The binder covers a surface of the BRAMP domain protein from Methanoplanus where helices offer exposed aromatic side chains and a neighboring loop presents an isoleucine and two prolines. It is a 64-residue minibinder that lays two helices across this patch.

Target sequence: MGLKAVFLNCTLKYPPDLSETRALIDRAVELFSETGIESEVIRITDYNIKFGRTFDMGGDDEWPGIYEIIRQSDIVVIGSPVSSGVRSSVAQLVIERLYGSYSYDSPESGHNPLYGKVAGVIISGEEDGAYNVAADTLFDLNCLGCIIPPNAGGDKQFYTNLTVGYMVRNLAWMANLLKESRTMQV

Starting binder sequence: MSLRKKLLLIAMSQFNLIIMYIALKMMRKYGSADGEYAEEYKQAKRVFEKAQKFDKKINKAFQQ

Co-folded model of the target and the binder:
Amino acid sequence: MGLKAVFLNCTLKYPPDLSETRALIDRAVELFSETGIESEVIRITDYNIKFGRTFDMGGDDEWPGIYEIIRQSDIVVIGSPVSSGVRSSVAQLVIERLYGSYSYDSPESGHNPLYGKVAGVIISGEEDGAYNVAADTLFDLNCLGCIIPPNAGGDKQFYTNLTVGYMVRNLAWMANLLKESRTMQV
Amino acid sequence: MSLRKKLLLIAMSQFNLIIMYIALKMMRKYGSADGEYAEEYKQAKRVFEKAQKFDKKINKAFQQ
Repeated sequence: MGLKAVFLNCTLKYPPDLSETRALIDRAVELFSETGIESEVIRITDYNIKFGRTFDMGGDDEWPGIYEIIRQSDIVVIGSPVSSGVRSSVAQLVIERLYGSYSYDSPESGHNPLYGKVAGVIISGEEDGAYNVAADTLFDLNCLGCIIPPNAGGDKQFYTNLTVGYMVRNLAWMANLLKESRTMQV
Repeated sequence: MSLRKKLLLIAMSQFNLIIMYIALKMMRKYGSADGEYAEEYKQAKRVFEKAQKFDKKINKAFQQ
């Protein structure tokens, strides 16, 4: 199976500080690898991403390159800390740029920017805020074209090795199902 | 669990996600349990909490 996963690490922590979000992402990457799924982890703050609502904001905007990595993936996971009760400003920027990416893939096809992909979230931080952030982010990913299986982040008072395991299994299962469905359509 | 039952749970999960999002949006619109729109806020919060409980039930059923 040639499935690919991309993790968008929307941490506000700067190296060498290890983010709690990255630690949970690393566990998920390990679990995907056990089933033969390749993963790529993108720390968003490593890139110059301009604010904006179009696919390419010009100049040194690095969003188009990041979006191409996302477009080539079957599974998309957004990782964010809870920041003041909401997702990080980095996660918000990613969501805004994804909504602006319709102009690249969809103008003639009608497909959403993440059409046909499966999505999940990994949220680190306080339990009350984590559930709210997961709900908001999963809703945006669904609006962007993703299918959201159970355990994709919806009951996230605590992210543990066990609950990350459920998420990974369900994302992989759903992504395989979608891939098989496309292959059967001639 | 049968494929049909798994697909049904996925559909229920996606519908419930929409309900949770709408309830959250309405809570933000109405402000607080003590504000001008306290009854509307409390109603939206009750919907959100029921959707959370349903989400947990769906998750458990999906894992068997």

Every structure and binding effect described here is computed, not measured. Each trial edits the working design, the best binder so far, and only edits that improve on it are carried forward.

## Trial 1: Lys56Pro

Lys56, in the binder's second helix, only grazes target Gln157. The Lys56Pro variant is predicted to associate less readily than the working design. No reliable bound arrangement emerges, probably because proline lacks a backbone amide hydrogen and disturbs the helix.

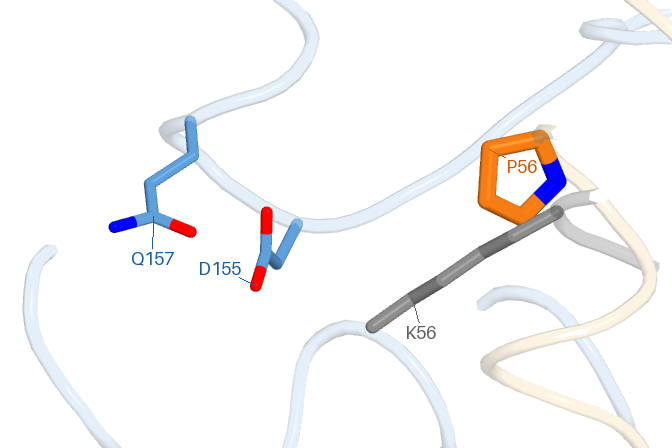
Lys56Pro, with the old side chain in gray, the new one in orange, and target Asp155 and Gln157 in blue. In every panel, a dashed line is a polar contact in that particular model; the text goes by what most predictions agree on, which may be fewer bonds.

## Trial 2: Lys6Phe

Lys6, in the binder's first helix, lies against target Trp173. Once Lys6Phe is made, the binder is expected to grip far more loosely. It can no longer be placed with confidence, and a rigid ring may not fit where a flexible chain does.

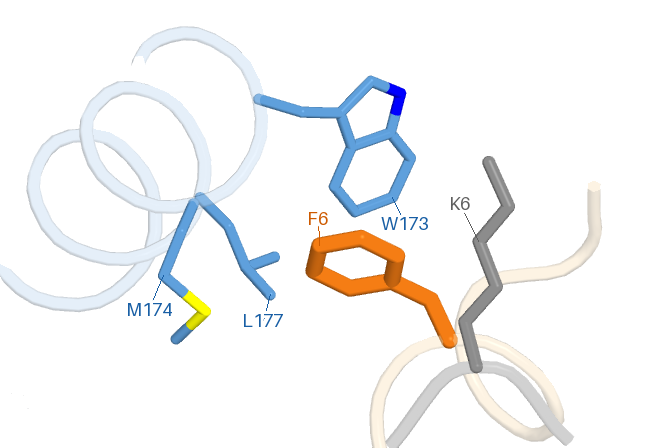
Lys6Phe beside target Trp173, Met174 and Leu177.

## Trial 3: Asn59Gln

Binder Asn59, in the second helix, touches target Asn151 and hydrogen-bonds to its backbone. The predicted effect of Asn59Gln is to reduce binding. Glutamine keeps the contact but loses the bond, while binder Ile18 gains contact with target Phe139. The extra methylene likely pushes the amide out of position.

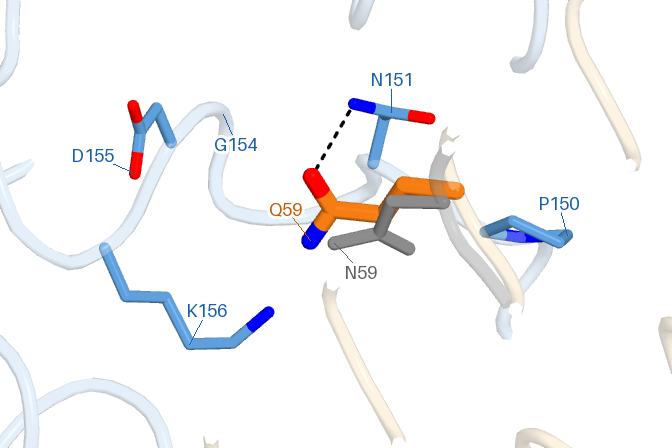
Asn59Gln near target Pro150, Asn151 and Lys156.

## Trial 4: Ser13Tyr

Ser13, in the binder's first helix, scarcely reaches target Ile148 and Pro150. Ser13Tyr makes the design bind better in the prediction, and it is kept. Tyrosine rests on target Ile148, Pro149 and Pro150, and binder Gln14 now meets Ile148 too. The ring probably covers nonpolar surface that serine leaves open.

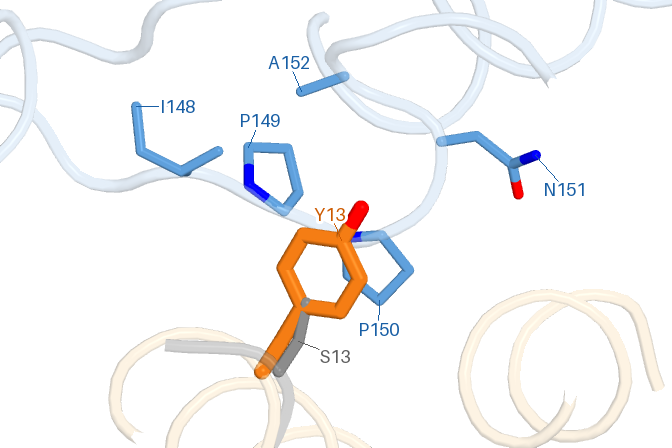
Ser13Tyr with the target loop from Ile148 to Ala152.

## Trial 5: Lys6Met

Lys6Met puts an uncharged chain in place of the binder lysine on target Trp173. With this edit, the complex is predicted to form far less readily. Methionine still touches Trp173, but binder Leu3 loses contact with that ring. Flexibility alone seems insufficient, so lysine's polar tip may matter.

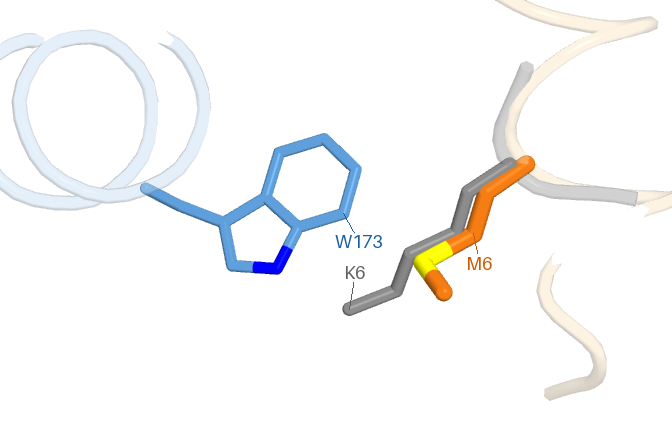
Lys6Met next to target Trp173.

## Trial 6: Leu7Phe + Phe62Asn

Binder Leu7, in the first helix, brushes target Leu177, while binder Phe62, in the second, sits against target Pro150, Asn170 and Trp173. The Leu7Phe + Phe62Asn variant is computed to associate far less readily, and it has no dependable placement. Losing the Phe62 ring is a plausible cause, but the two edits cannot be separated.

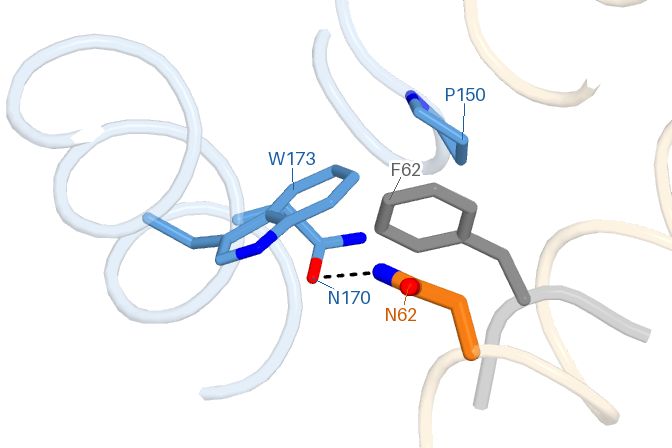
Phe62Asn among target Pro150, Asn170 and Trp173.

## Trial 7: Leu3Val

Leu3, early in the binder's first helix, contacts target Trp173 and Leu177. After Leu3Val, the modelled grip is looser than the working design's. Valine only skims both residues, apparently too short to fill the space.

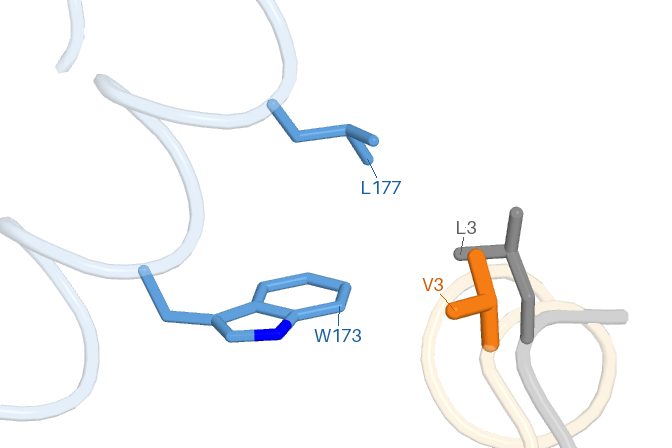
Leu3Val with target Trp173 and Leu177.

## Trial 8: Tyr21His + Gln52Lys

Binder Tyr21, in the first helix, lies on target Asp136 and Phe139, and binder Gln52, in the second, on target Tyr131. What Tyr21His + Gln52Lys does is boost predicted binding, so both edits are carried forward. His21 keeps the Phe139 contact. Lys52 stays on Tyr131 and forms a salt bridge with target Asp128, and binder Lys56 also settles against Tyr131. The added charge may suit this acidic region, though neither edit is tested alone.

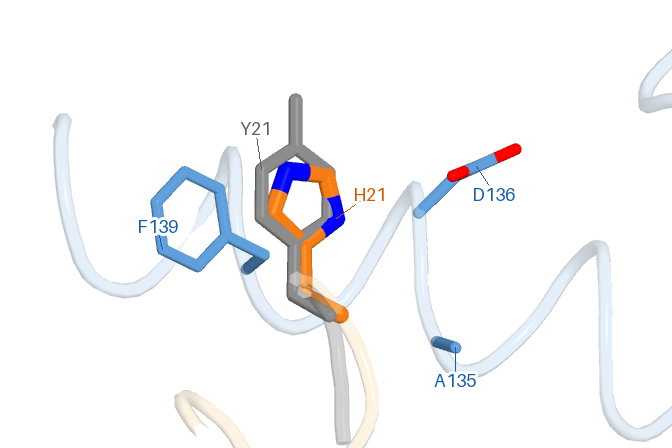
Tyr21His beside target Ala135, Asp136 and Phe139.

## Trial 9: Tyr13Trp

Tyr13Trp enlarges the binder ring that covers target Ile148, Pro149 and Pro150. The edit is predicted to make the design bind far worse. No trustworthy complex results, which suggests that the loop accommodates a single ring but not tryptophan's fused pair.

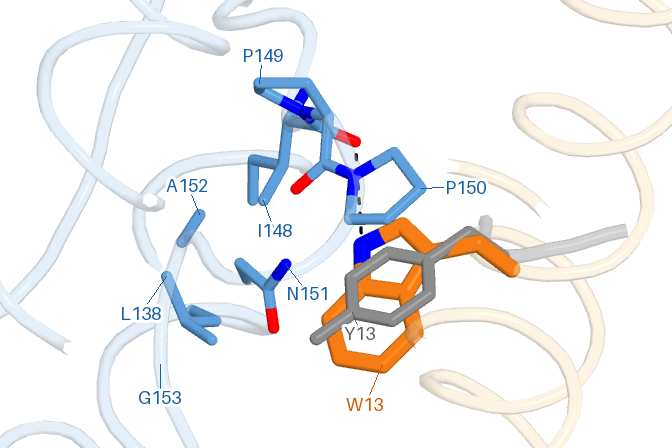
Tyr13Trp with target Leu138 and the loop from Ile148 to Gly153.

## Trial 10: His21Ile

Binder His21 rests on target Phe139. If the binder undergoes His21Ile, its complex is expected to form less readily. Isoleucine touches target Ala135, Asp136 and Phe139, and binder Phe48 meets target Tyr131. However, binder Ile10 leaves target Trp173, and binder Gln14 loses a hydrogen bond to target Asn142. A wholly nonpolar side chain may be a poor neighbor for Asp136.

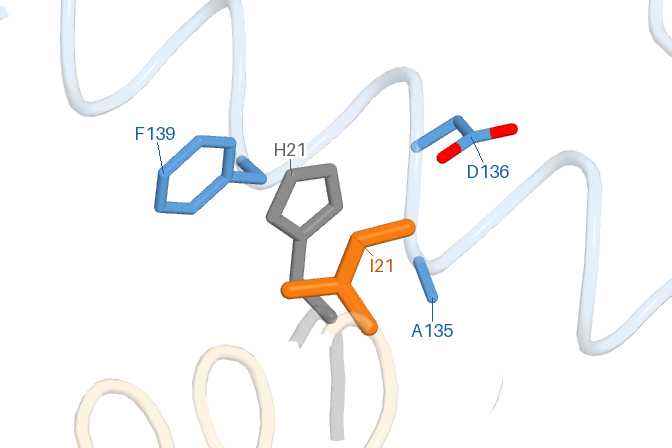
His21Ile near target Ala135, Asp136 and Phe139.

## Trial 11: Asp55Glu

Asp55, in the binder's second helix, has no lasting target contact in the working design. The Asp55Glu variant is predicted to associate more readily, and it becomes the working design. Glutamate forms a salt bridge with target Lys156, probably thanks to its longer reach. Binder Ile10 shifts from target Trp173 to Pro149, binder Phe48 gains contact with target Tyr131 as binder Lys56 loses it, and binder Gln14 gives up its bond to target Asn142.

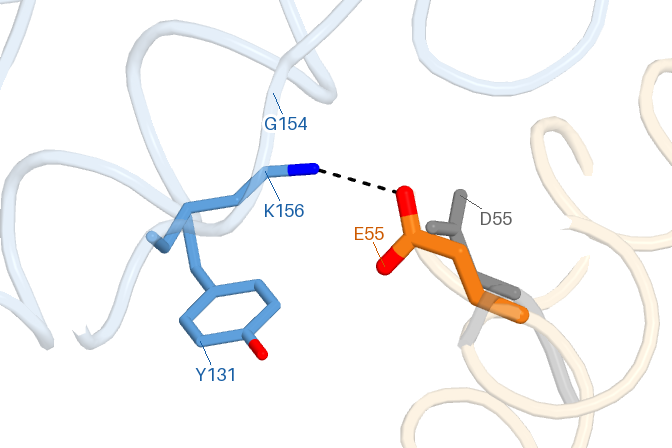
Asp55Glu with target Tyr131, Gly154 and Lys156.

## Trial 12: Lys6Glu

Lys6Glu reverses the charge of the binder side chain lying on target Trp173. Once it is made, the computed grip loosens. Glutamate still touches the ring. Binder Ile10 moves from target Pro149 back to Trp173, and binder Gln14 regains its bond to target Asn142, but binder His21 loses one to target Asp136. Since both nonpolar replacements cost more in their own trials, this position may need a polar tip, preferably a positive one.

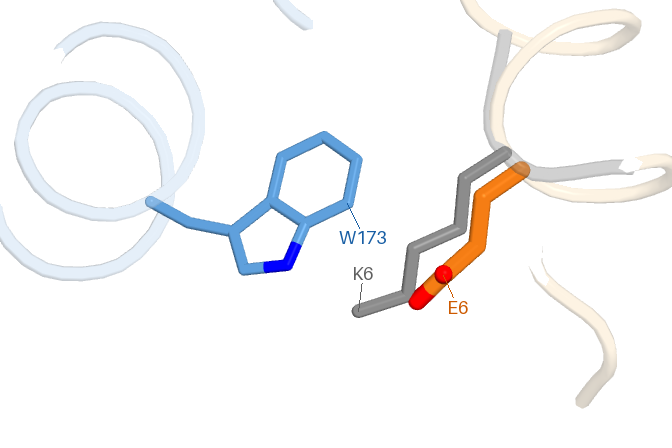
Lys6Glu beside target Trp173.

## Trial 13: Gln14Arg

Gln14, in the binder's first helix, contacts target Ile148 and hydrogen-bonds to its backbone. Gln14Arg leaves predicted binding about as it was and is not kept. Arginine touches and hydrogen-bonds to target Asn142 instead, seemingly an even trade.

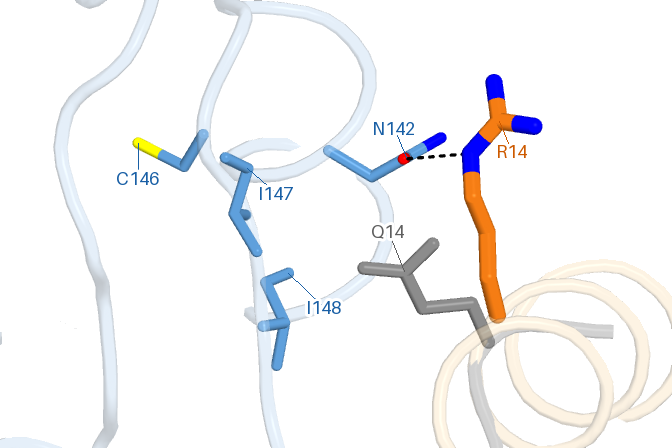
Gln14Arg with target Asn142, Cys146, Ile147 and Ile148.

## Trial 14: Tyr13Arg + Gln14Trp

Binder Tyr13 covers target Ile148 through Pro150, and binder Gln14 bonds to the Ile148 backbone. Tyr13Arg + Gln14Trp is predicted to make the design bind far worse, and its position on the target becomes uncertain. Removing both holds on the loop may be responsible, but each edit's share is unknown.

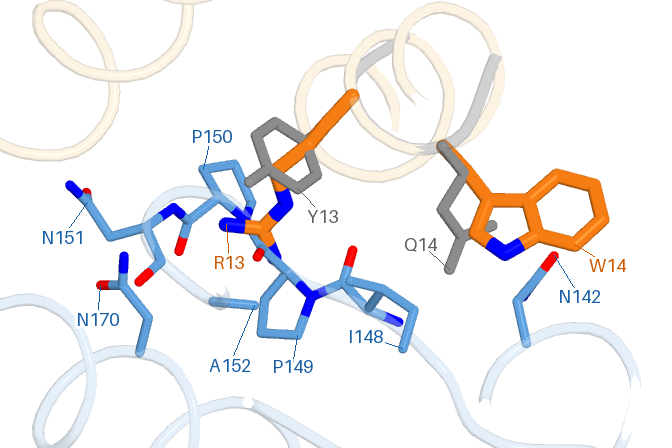
Tyr13Arg + Gln14Trp laid onto the earlier design's pose, with target Asn142, Ile148 through Ala152, and Asn170.

## Trial 15: Lys56Val

Binder Lys56 now makes only glancing contact with target Tyr131 and Gln157. With Lys56Val, the complex is expected to form about as readily, so the working design stands. Valine finds no steady partner. The lysine appears dispensable, which supports reading the proline result as a backbone effect.

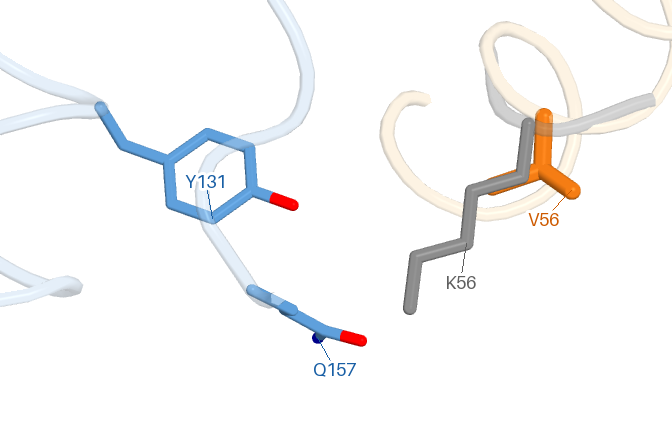
Lys56Val near target Tyr131 and Gln157.

## The final design and what the target favors

The best design carries Ser13Tyr + Tyr21His + Gln52Lys + Asp55Glu. It is predicted to bind far better than the starting binder, with a confidently modelled interface.

Final binder sequence: MSLRKKLLLIAMYQFNLIIMHIALKMMRKYGSADGEYAEEYKQAKRVFEKAKKFEKKINKAFQQ

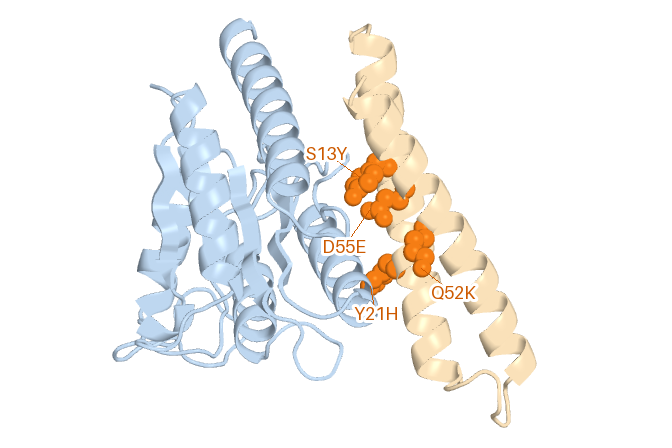
The whole final complex, with the target in pale blue, the binder in pale orange, and side chains that differ from the start as orange spheres.

The predictions favor closely fitted side chains over the target's nonpolar surface. Around target Trp173, they prefer leucine's reach at binder position 3 and lysine's long, positively tipped chain at 6, with binder Phe62 spanning to target Pro150. On the target's Ile148 to Pro150 loop, tyrosine at binder position 13 outperforms both serine and tryptophan. Binder Leu17, Ile18, Met20, Leu24, Phe48 and Ile58 add nonpolar contacts that no trial tests directly.

Polar groups are favored where their length matches a partner: binder Asn59 for the target's Asn151 backbone, and binder Glu55 for target Lys156. Binder His21 and Lys52 are favored as a pair. In the final model, His21 joins binder Arg28 at target Asp136, while Lys52 lies on target Tyr131 without its earlier salt bridge. Binder position 14 tolerates arginine, and 56 tolerates valine.

The predictions argue against proline within the second helix, nonpolar or acidic replacements at 6, isoleucine at 21, and changes in size that spoil the fit at 3, 13 or 59.